Side-chain replacements in a nanobody against MutS

The starting design is a nanobody that rests its CDR3 and part of its framework against a helix of the target, while its CDR2 lies along a neighbouring strand and loop. The target is the DNA mismatch repair protein MutS from an Erysipelotrichaceae bacterium, possibly just one domain of it. Every structure and binding outcome described here is computed, not measured.

Target sequence: MIETIDLHQLTRKEAEFVLNFRINAMPSSVREIVVIHGYHNGIKLRGYVRNVYAHPRVIQKIASTNPGETIFQLKK

Starting nanobody: QVQLVESGGGLVQSGDSLRLSCTASGRTLNWILMGWYRQAPGKRRELVADILSNGGATYADSVKGRFTISRDNTKDTVYLQMNSLKPEDTAVYYCNALSSDEFAAYWGKGTQVTVSS

Predicted structure:
Amino acid sequence: MIETIDLHQLTRKEAEFVLNFRINAMPSSVREIVVIHGYHNGIKLRGYVRNVYAHPRVIQKIASTNPGETIFQLKK
Amino acid sequence: QVQLVESGGGLVQSGDSLRLSCTASGRTLNWILMGWYRQAPGKRRELVADILSNGGATYADSVKGRFTISRDNTKDTVYLQMNSLKPEDTAVYYCNALSSDEFAAYWGKGTQVTVSS
């Protein structure tokens, strides 16, 4: 199952909070998240999502062909 | 001091609609995320839908196309329009809101929705 989380216009600290809350609440059937962060006005958020954010359930991050998105692969 | 107050639950027949609302009261906080979870007897609490202050909404697969979440940031209120209700939607529905001022989650006491066949 694939979920989408739209973080545009959020600060890094807000994005961390929302990501942790949403992922902690996701059932094991959710295996992929499309994380929307932006690219022109969201370059700092993109860097945070791709290079800094960590959660025990996120096992891989894949740069989407859409530069405003990153794919999180989740373990069960 | 801060309370989430739900309304709009009830007993309806299969195919009916209901509209839930939830208002955060007490203190004025920046509500980065507002939404709805539900819990049926013997099951885990599950996300139904939520909506960020930026307008970004997420829906559980089981409700996509039938439920619509919206919010009024001037009233600190989130709404869930539930159409084409099914017996499987029977649950206690809980309002949830995340404050970015405190980085804390708040929960309502829940409102029962019962859908008879």
């Amino acid at each position: 199952m694939i979920e989408t989380i739209d973080l545009h216009q959020l600060t890094r600290k807000e994005a961390e909070f929302v990501l942790n809350f949403r992922i902690n609440a996701m059932p094991s059937s959710v295996r992929e998240i499309v994380v929307i962060h932006g690219y022109h006005n969201g370059i700092k958020l993109r860097g945070y999502v791709r290079n800094v954010y960590a959660h025990p359930r996120v096992i891989q991050k894949i740069a989407s062909t859409n530069p405003g998105e990153t794919i999180f692969q989740l373990k069960k | 001091q801060v309370q989430l107050v739900e309304s709009g639950g009830g007993l309806v027949q299969s195919g009916d609609s209901l509209r839930l609302s939830c208002t955060a009261s007490g203190r004025t906080l920046n509500w980065i995320l507002m939404g709805w979870y539900r819990q049926a007897p013997g099951k885990r609490r599950e996300l139904v839908a939520d909506i960020l202050s930026n307008g970004g909404a997420t829906y559980a697969d089981s409700v996509k196309g039938r439920f619509t979440i919206s919010r009024d940031n001037t009233k600190d209120t989130v709404y869930l329009q539930m159409n084409s209700l099914k017996p499987e939607d029977t649950a206690v529905y809980y309002c949830n809101a995340l404050s970015s001022d405190e980085f804390a989650a708040y929960w309502g006491k829940g409102t029962q929705v019962t859908v008879s066949s």

Residues are numbered sequentially along each chain, not by an antibody scheme. The binder's Y37, N96, L98 and A105 gather around target F21, and its L98 and F103 cover target F17. Binder I32 lies against target L10, E14 and V18, and binder D50 forms a salt bridge with target R22. Each mutant is made from the reference, meaning the best design so far, and compared with it.

1. Problem: What does I32R in CDR1 do? Solution: It is predicted to be strongly deleterious. The isoleucine sits against target L10, E14 and V18, whereas the arginine mutant cannot be placed reliably. A long, charged side chain may suit this partly hydrophobic patch poorly, despite the nearby glutamate.

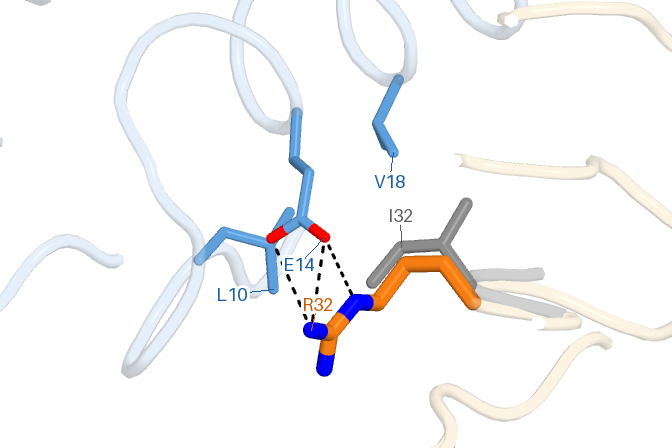
I32R beside target L10, E14 and V18, with the old side chain gray, the new one orange and target residues blue. Dashes in these pictures mark polar contacts in a single prediction; the discussion ignores those that don't recur across predictions.

2. Problem: How do L52T and T58S in CDR2 fare together? Solution: The mutant ranks higher and becomes the reference. Position 52 gives up target V18 and only grazes target D6. Serine 58 keeps the hydrogen bond to the backbone of target T4 but drops the one to R22, while binder L98 gains contact with target V18. Smaller side chains may let the nanobody settle better, though neither replacement can be credited alone.

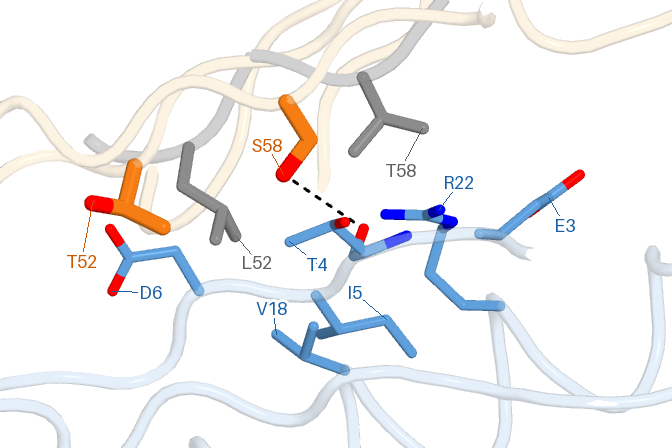
L52T and T58S with target E3, T4, I5, D6, V18 and R22.

3. Problem: What follows from S53Y in CDR2? Solution: It is predicted to weaken binding. Tyrosine rests against target L10, which serine hardly reaches, but binder N30 loses a hydrogen bond to target E14. The ring may disturb the neighbouring CDR1.

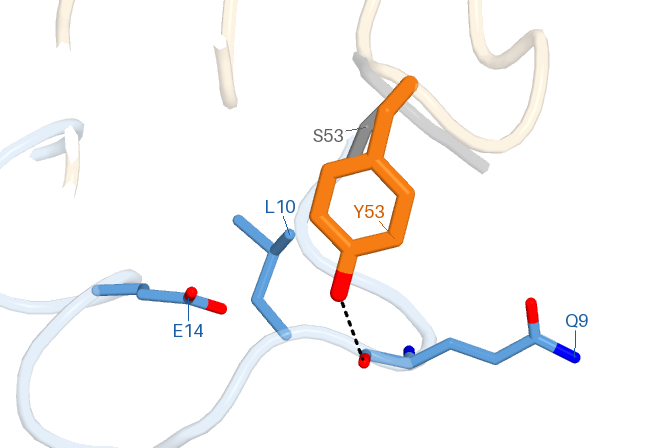
S53Y near target Q9, L10 and E14.

4. Problem: How does CDR3 take L98M with F103Y? Solution: This is a much poorer predicted binder. Position 98 still meets target F17, V18 and F21, and position 103 still meets target K13, E14 and F17. Binder I32 moves from target V18 to F17, and binder N30 loses its bond to target E14. These modest changes do not explain so large a drop.

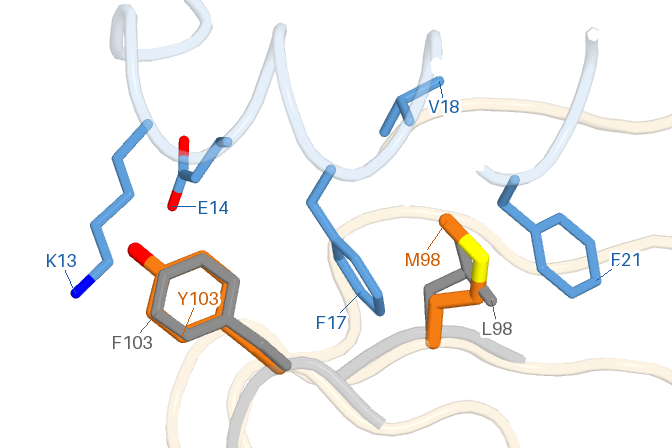
L98M and F103Y with target K13, E14, F17, V18 and F21.

5. Problem: What is the effect of T52Q? Solution: The mutant ranks lower. Glutamine donates a hydrogen bond to the backbone of target D6, which threonine only brushes, but binder N30 and I32 lose their respective contacts with target E14 and V18. The new bond may come at the expense of CDR1's fit.

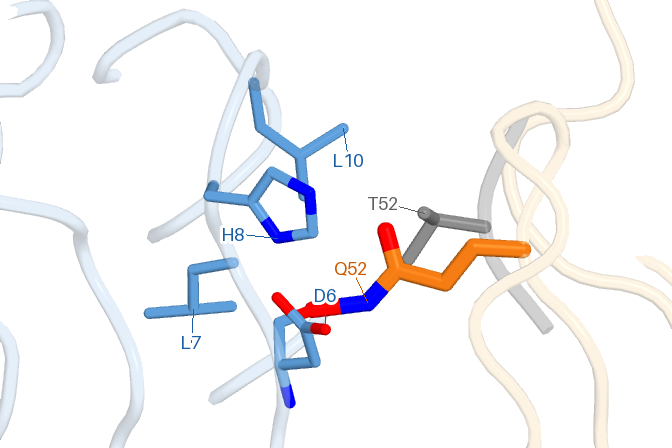
T52Q beside target D6, L7, H8 and L10.

6. Problem: What happens with L33D in CDR1 and S100K in CDR3? Solution: The pair is predicted to be deleterious. Lysine stays against target E14 but loses serine's hydrogen bond and forms no salt bridge. Aspartate, like the leucine before it, skims target V18, an unpromising neighbour for a charge. Binder S58 also loses its bond to target T4. Either replacement could be responsible.

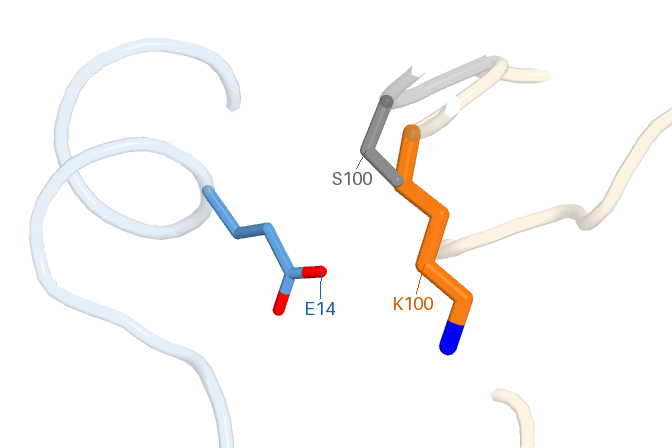
S100K next to target E14.

7. Problem: Does A104L in CDR3 alter the ranking? Solution: It is predicted to be neutral and is not kept. Both side chains make only glancing contact with target F17, so the added hydrophobic surface probably finds little to cover.

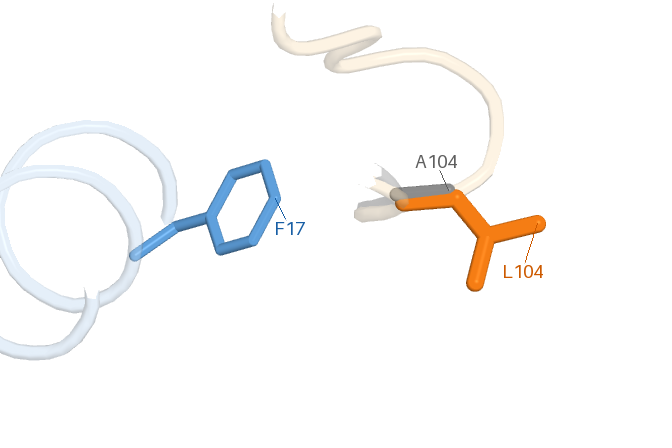
A104L near target F17.

8. Problem: How does L98W compare with the reference? Solution: It is a poorer predicted binder. Tryptophan keeps target F17 and F21 but loses V18, and the nanobody shifts. Binder Y37 and N96 come away from target F21, and binder S58 loses its bond to target T4. The ring seems too bulky for the space leucine fills.

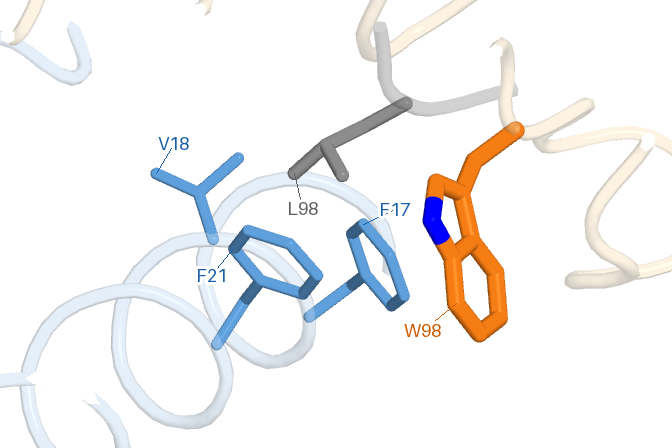
L98W with target F17, V18 and F21.

9. Problem: What do S99V and A104F do in CDR3? Solution: They are predicted to weaken binding greatly. Both positions remain at the fringe of target F17, while binder S100 loses its hydrogen bond to target E14. The larger side chains may distort the loop without burying much surface.

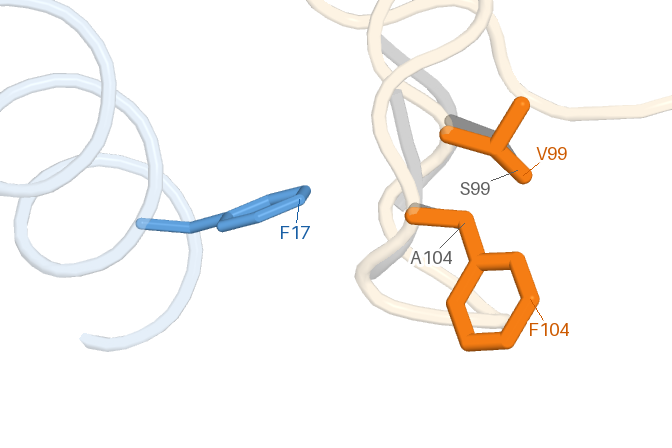
S99V and A104F beside target F17.

10. Problem: What comes of N54H in CDR2? Solution: It is predicted to strengthen binding, and the new reference carries it alongside L52T and T58S. In the previous reference, asparagine only skirts target H8, Q9 and L10. Histidine lies against target Q9 and hydrogen-bonds to its backbone and side chain. This hold on the loop apparently outweighs losing binder N30's bond to target E14 and binder I32's contact with target V18.

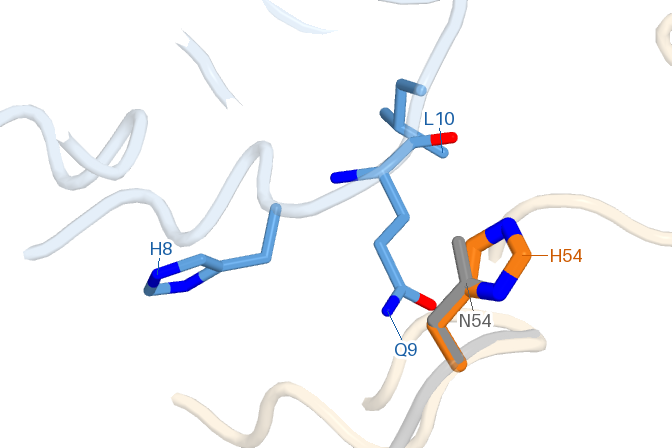
N54H with target H8, Q9 and L10.

11. Problem: How do S58I in CDR2 and N96E in CDR3 fare? Solution: The mutant ranks far lower. Its placement is too uncertain to read contacts from. Isoleucine lacks the hydroxyl with which serine can bond to target T4, and glutamate would bring a charge beside target F21, so either could be costly.

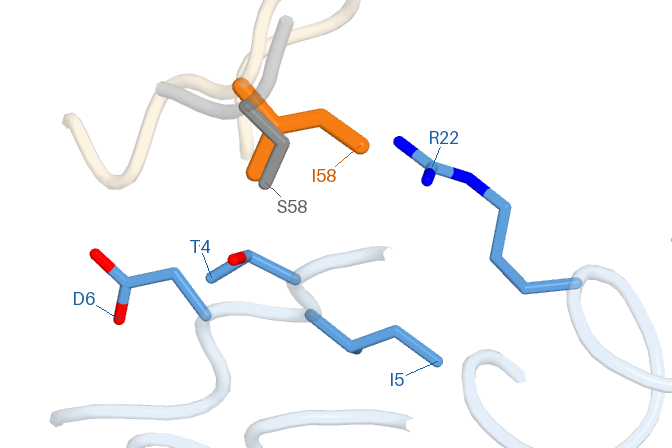
S58I near target T4, I5, D6 and R22.

12. Problem: What about I32G in CDR1 with G56L in CDR2? Solution: The combination is predicted to be highly deleterious, and no dependable binding arrangement emerges. Glycine removes the side chain resting on target E14, while leucine may crowd the spot near target D6. Both explanations are conjecture.

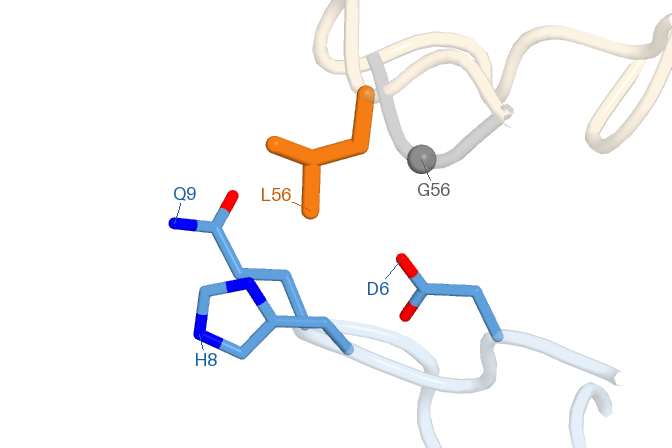
G56L beside target D6, H8 and Q9.

13. Problem: What is the effect of T28D in CDR1 with E102D in CDR3? Solution: Predicted binding is essentially unchanged, and the reference stands. Neither position engages the target consistently, before or after replacement.

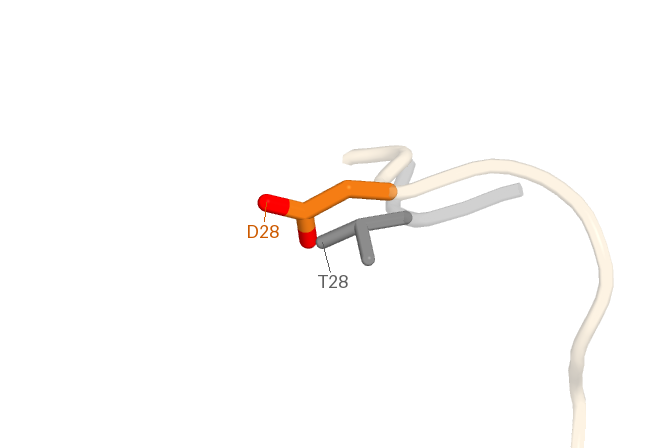
T28D, with no target residue close enough to draw.

14. Problem: How does CDR2 take G56S with S58W? Solution: The mutant ranks lower. Serine 56 gains a hydrogen bond to target D6, and tryptophan spreads over target E3 and T4. However, position 58 no longer bonds to the backbone of target T4, nor binder H54 to that of target Q9. Those backbone bonds may be worth more than the added contact.

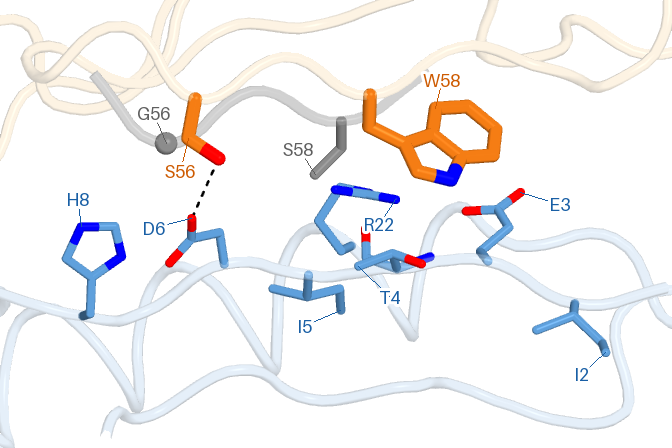
G56S and S58W with target I2, E3, T4, I5, D6, H8 and R22.

15. Problem: What happens when S58I is paired with S99G? Solution: The result is a far poorer predicted binder. Isoleucine trades the hydrogen bond to target T4 for nonpolar contact with T4 and R22, and binder L47 loses touch with that arginine. Glycine gives up a faint contact with target F17 and may loosen CDR3, where S100 no longer nestles against target E14. The two effects cannot be separated.

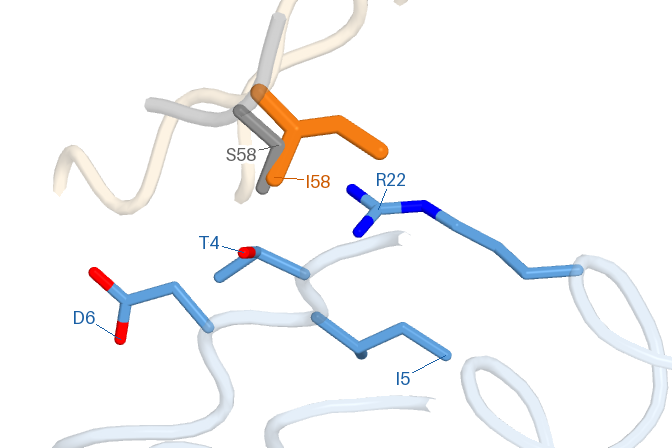
S58I beside target T4, I5, D6 and R22.

16. Problem: What does L98V do alone? Solution: It is predicted to weaken binding sharply. Valine keeps target F17 and F21 but no longer reaches V18. Binder I32 and L33 pick up target V18 and F21 respectively, apparently without compensating. Leucine's length and shape seem to matter at this hydrophobic centre.

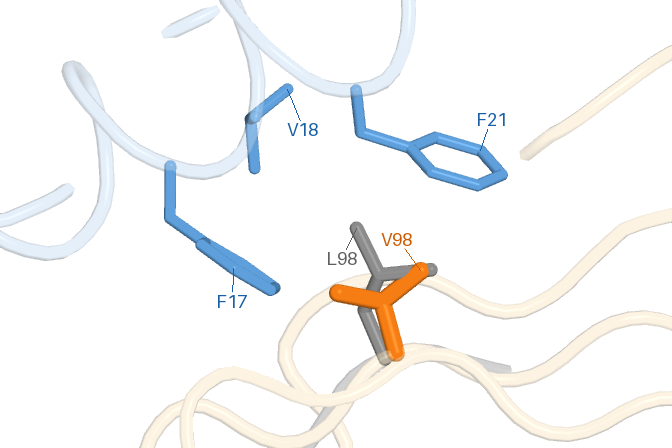
L98V with target F17, V18 and F21.

17. Problem: How does L98V fare with F103H? Solution: The mutant ranks far below the reference. Valine again misses target V18, and histidine keeps target F17 but loses K13. Binder H54 also loses its hydrogen bonds to target Q9. Since L98V alone causes a large drop, histidine's share is unclear.

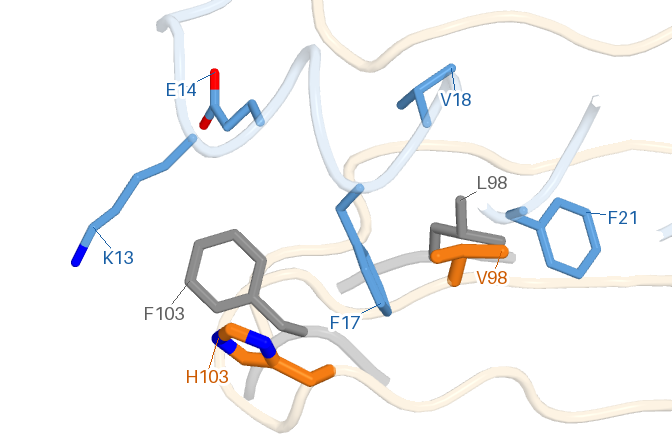
L98V and F103H with target K13, E14, F17, V18 and F21.

18. Problem: What does T28D do by itself? Solution: It is predicted to be neutral and is not carried forward. Neither threonine nor aspartate makes lasting contact with the target, which probably explains why the charge is tolerated.

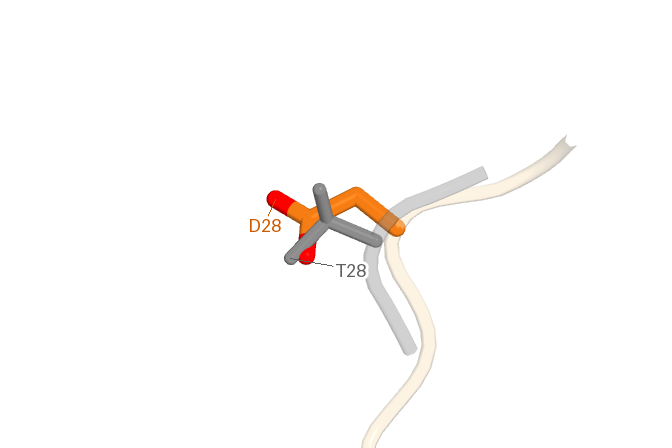
T28D, with no target residue near enough to be shown.

19. Problem: What results from G56R with L98V? Solution: Together they are predicted to be strongly deleterious. Where glycine hardly meets the target, arginine forms a salt bridge with target D6 and leans on H8. Yet valine loses target V18, and binder H54 loses its bond to the side chain of target Q9. Any benefit from the salt bridge seems too small to offset L98V.

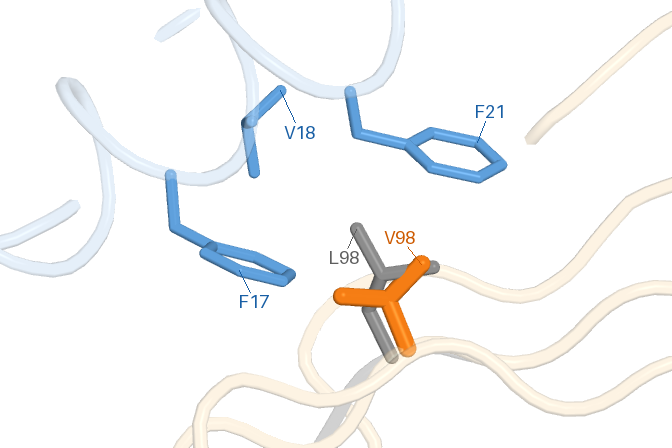
L98V beside target F17, V18 and F21.

The best design overall is mutant 10, carrying L52T, N54H and T58S. It ranks higher than the starting design, and its interface is predicted with moderate confidence.

Final nanobody: QVQLVESGGGLVQSGDSLRLSCTASGRTLNWILMGWYRQAPGKRRELVADITSHGGASYADSVKGRFTISRDNTKDTVYLQMNSLKPEDTAVYYCNALSSDEFAAYWGKGTQVTVSS

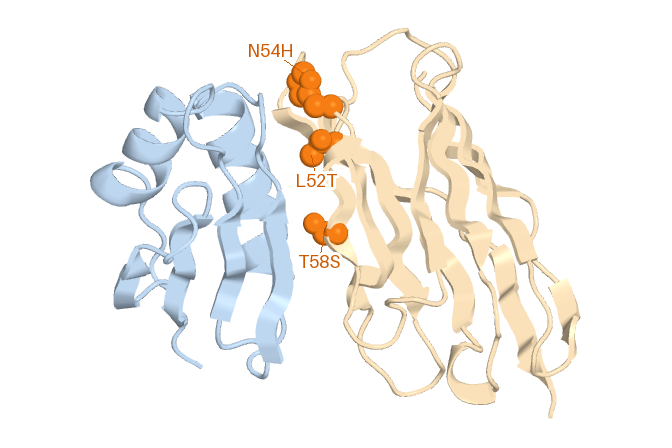
The final complex, with the target pale blue, the binder pale orange and side chains that differ from the start as orange spheres.

The predictions favor a binder that closely covers the hydrophobic helix face formed by target F17, V18 and F21. Leucine at binder position 98 spans this face, whereas valine and tryptophan both rank lower. Around it, the binder's L33, Y37, N96, F103, A105 and W107 supply uncharged, mostly hydrophobic cover. At the rim, binder I32 and S100 meet target E14, while binder L47 and the acidic D50 meet target R22.

Along the strand and loop, the predictions favor well-placed polar groups in CDR2: histidine at 54 for target Q9, and serine at 58 for the backbone of target T4, accompanied by threonine at 52. They disfavor arginine at binder position 32, glutamine at 52 and tyrosine at 53. Bulky hydrophobic residues at 58 and charges at 33, 96 or 100 also look best avoided, although that evidence comes only from paired replacements. An added contact is no guarantee of better predicted binding, particularly when it comes with a poorer fit at position 98 or the loss of hydrogen bonds to the target's backbone.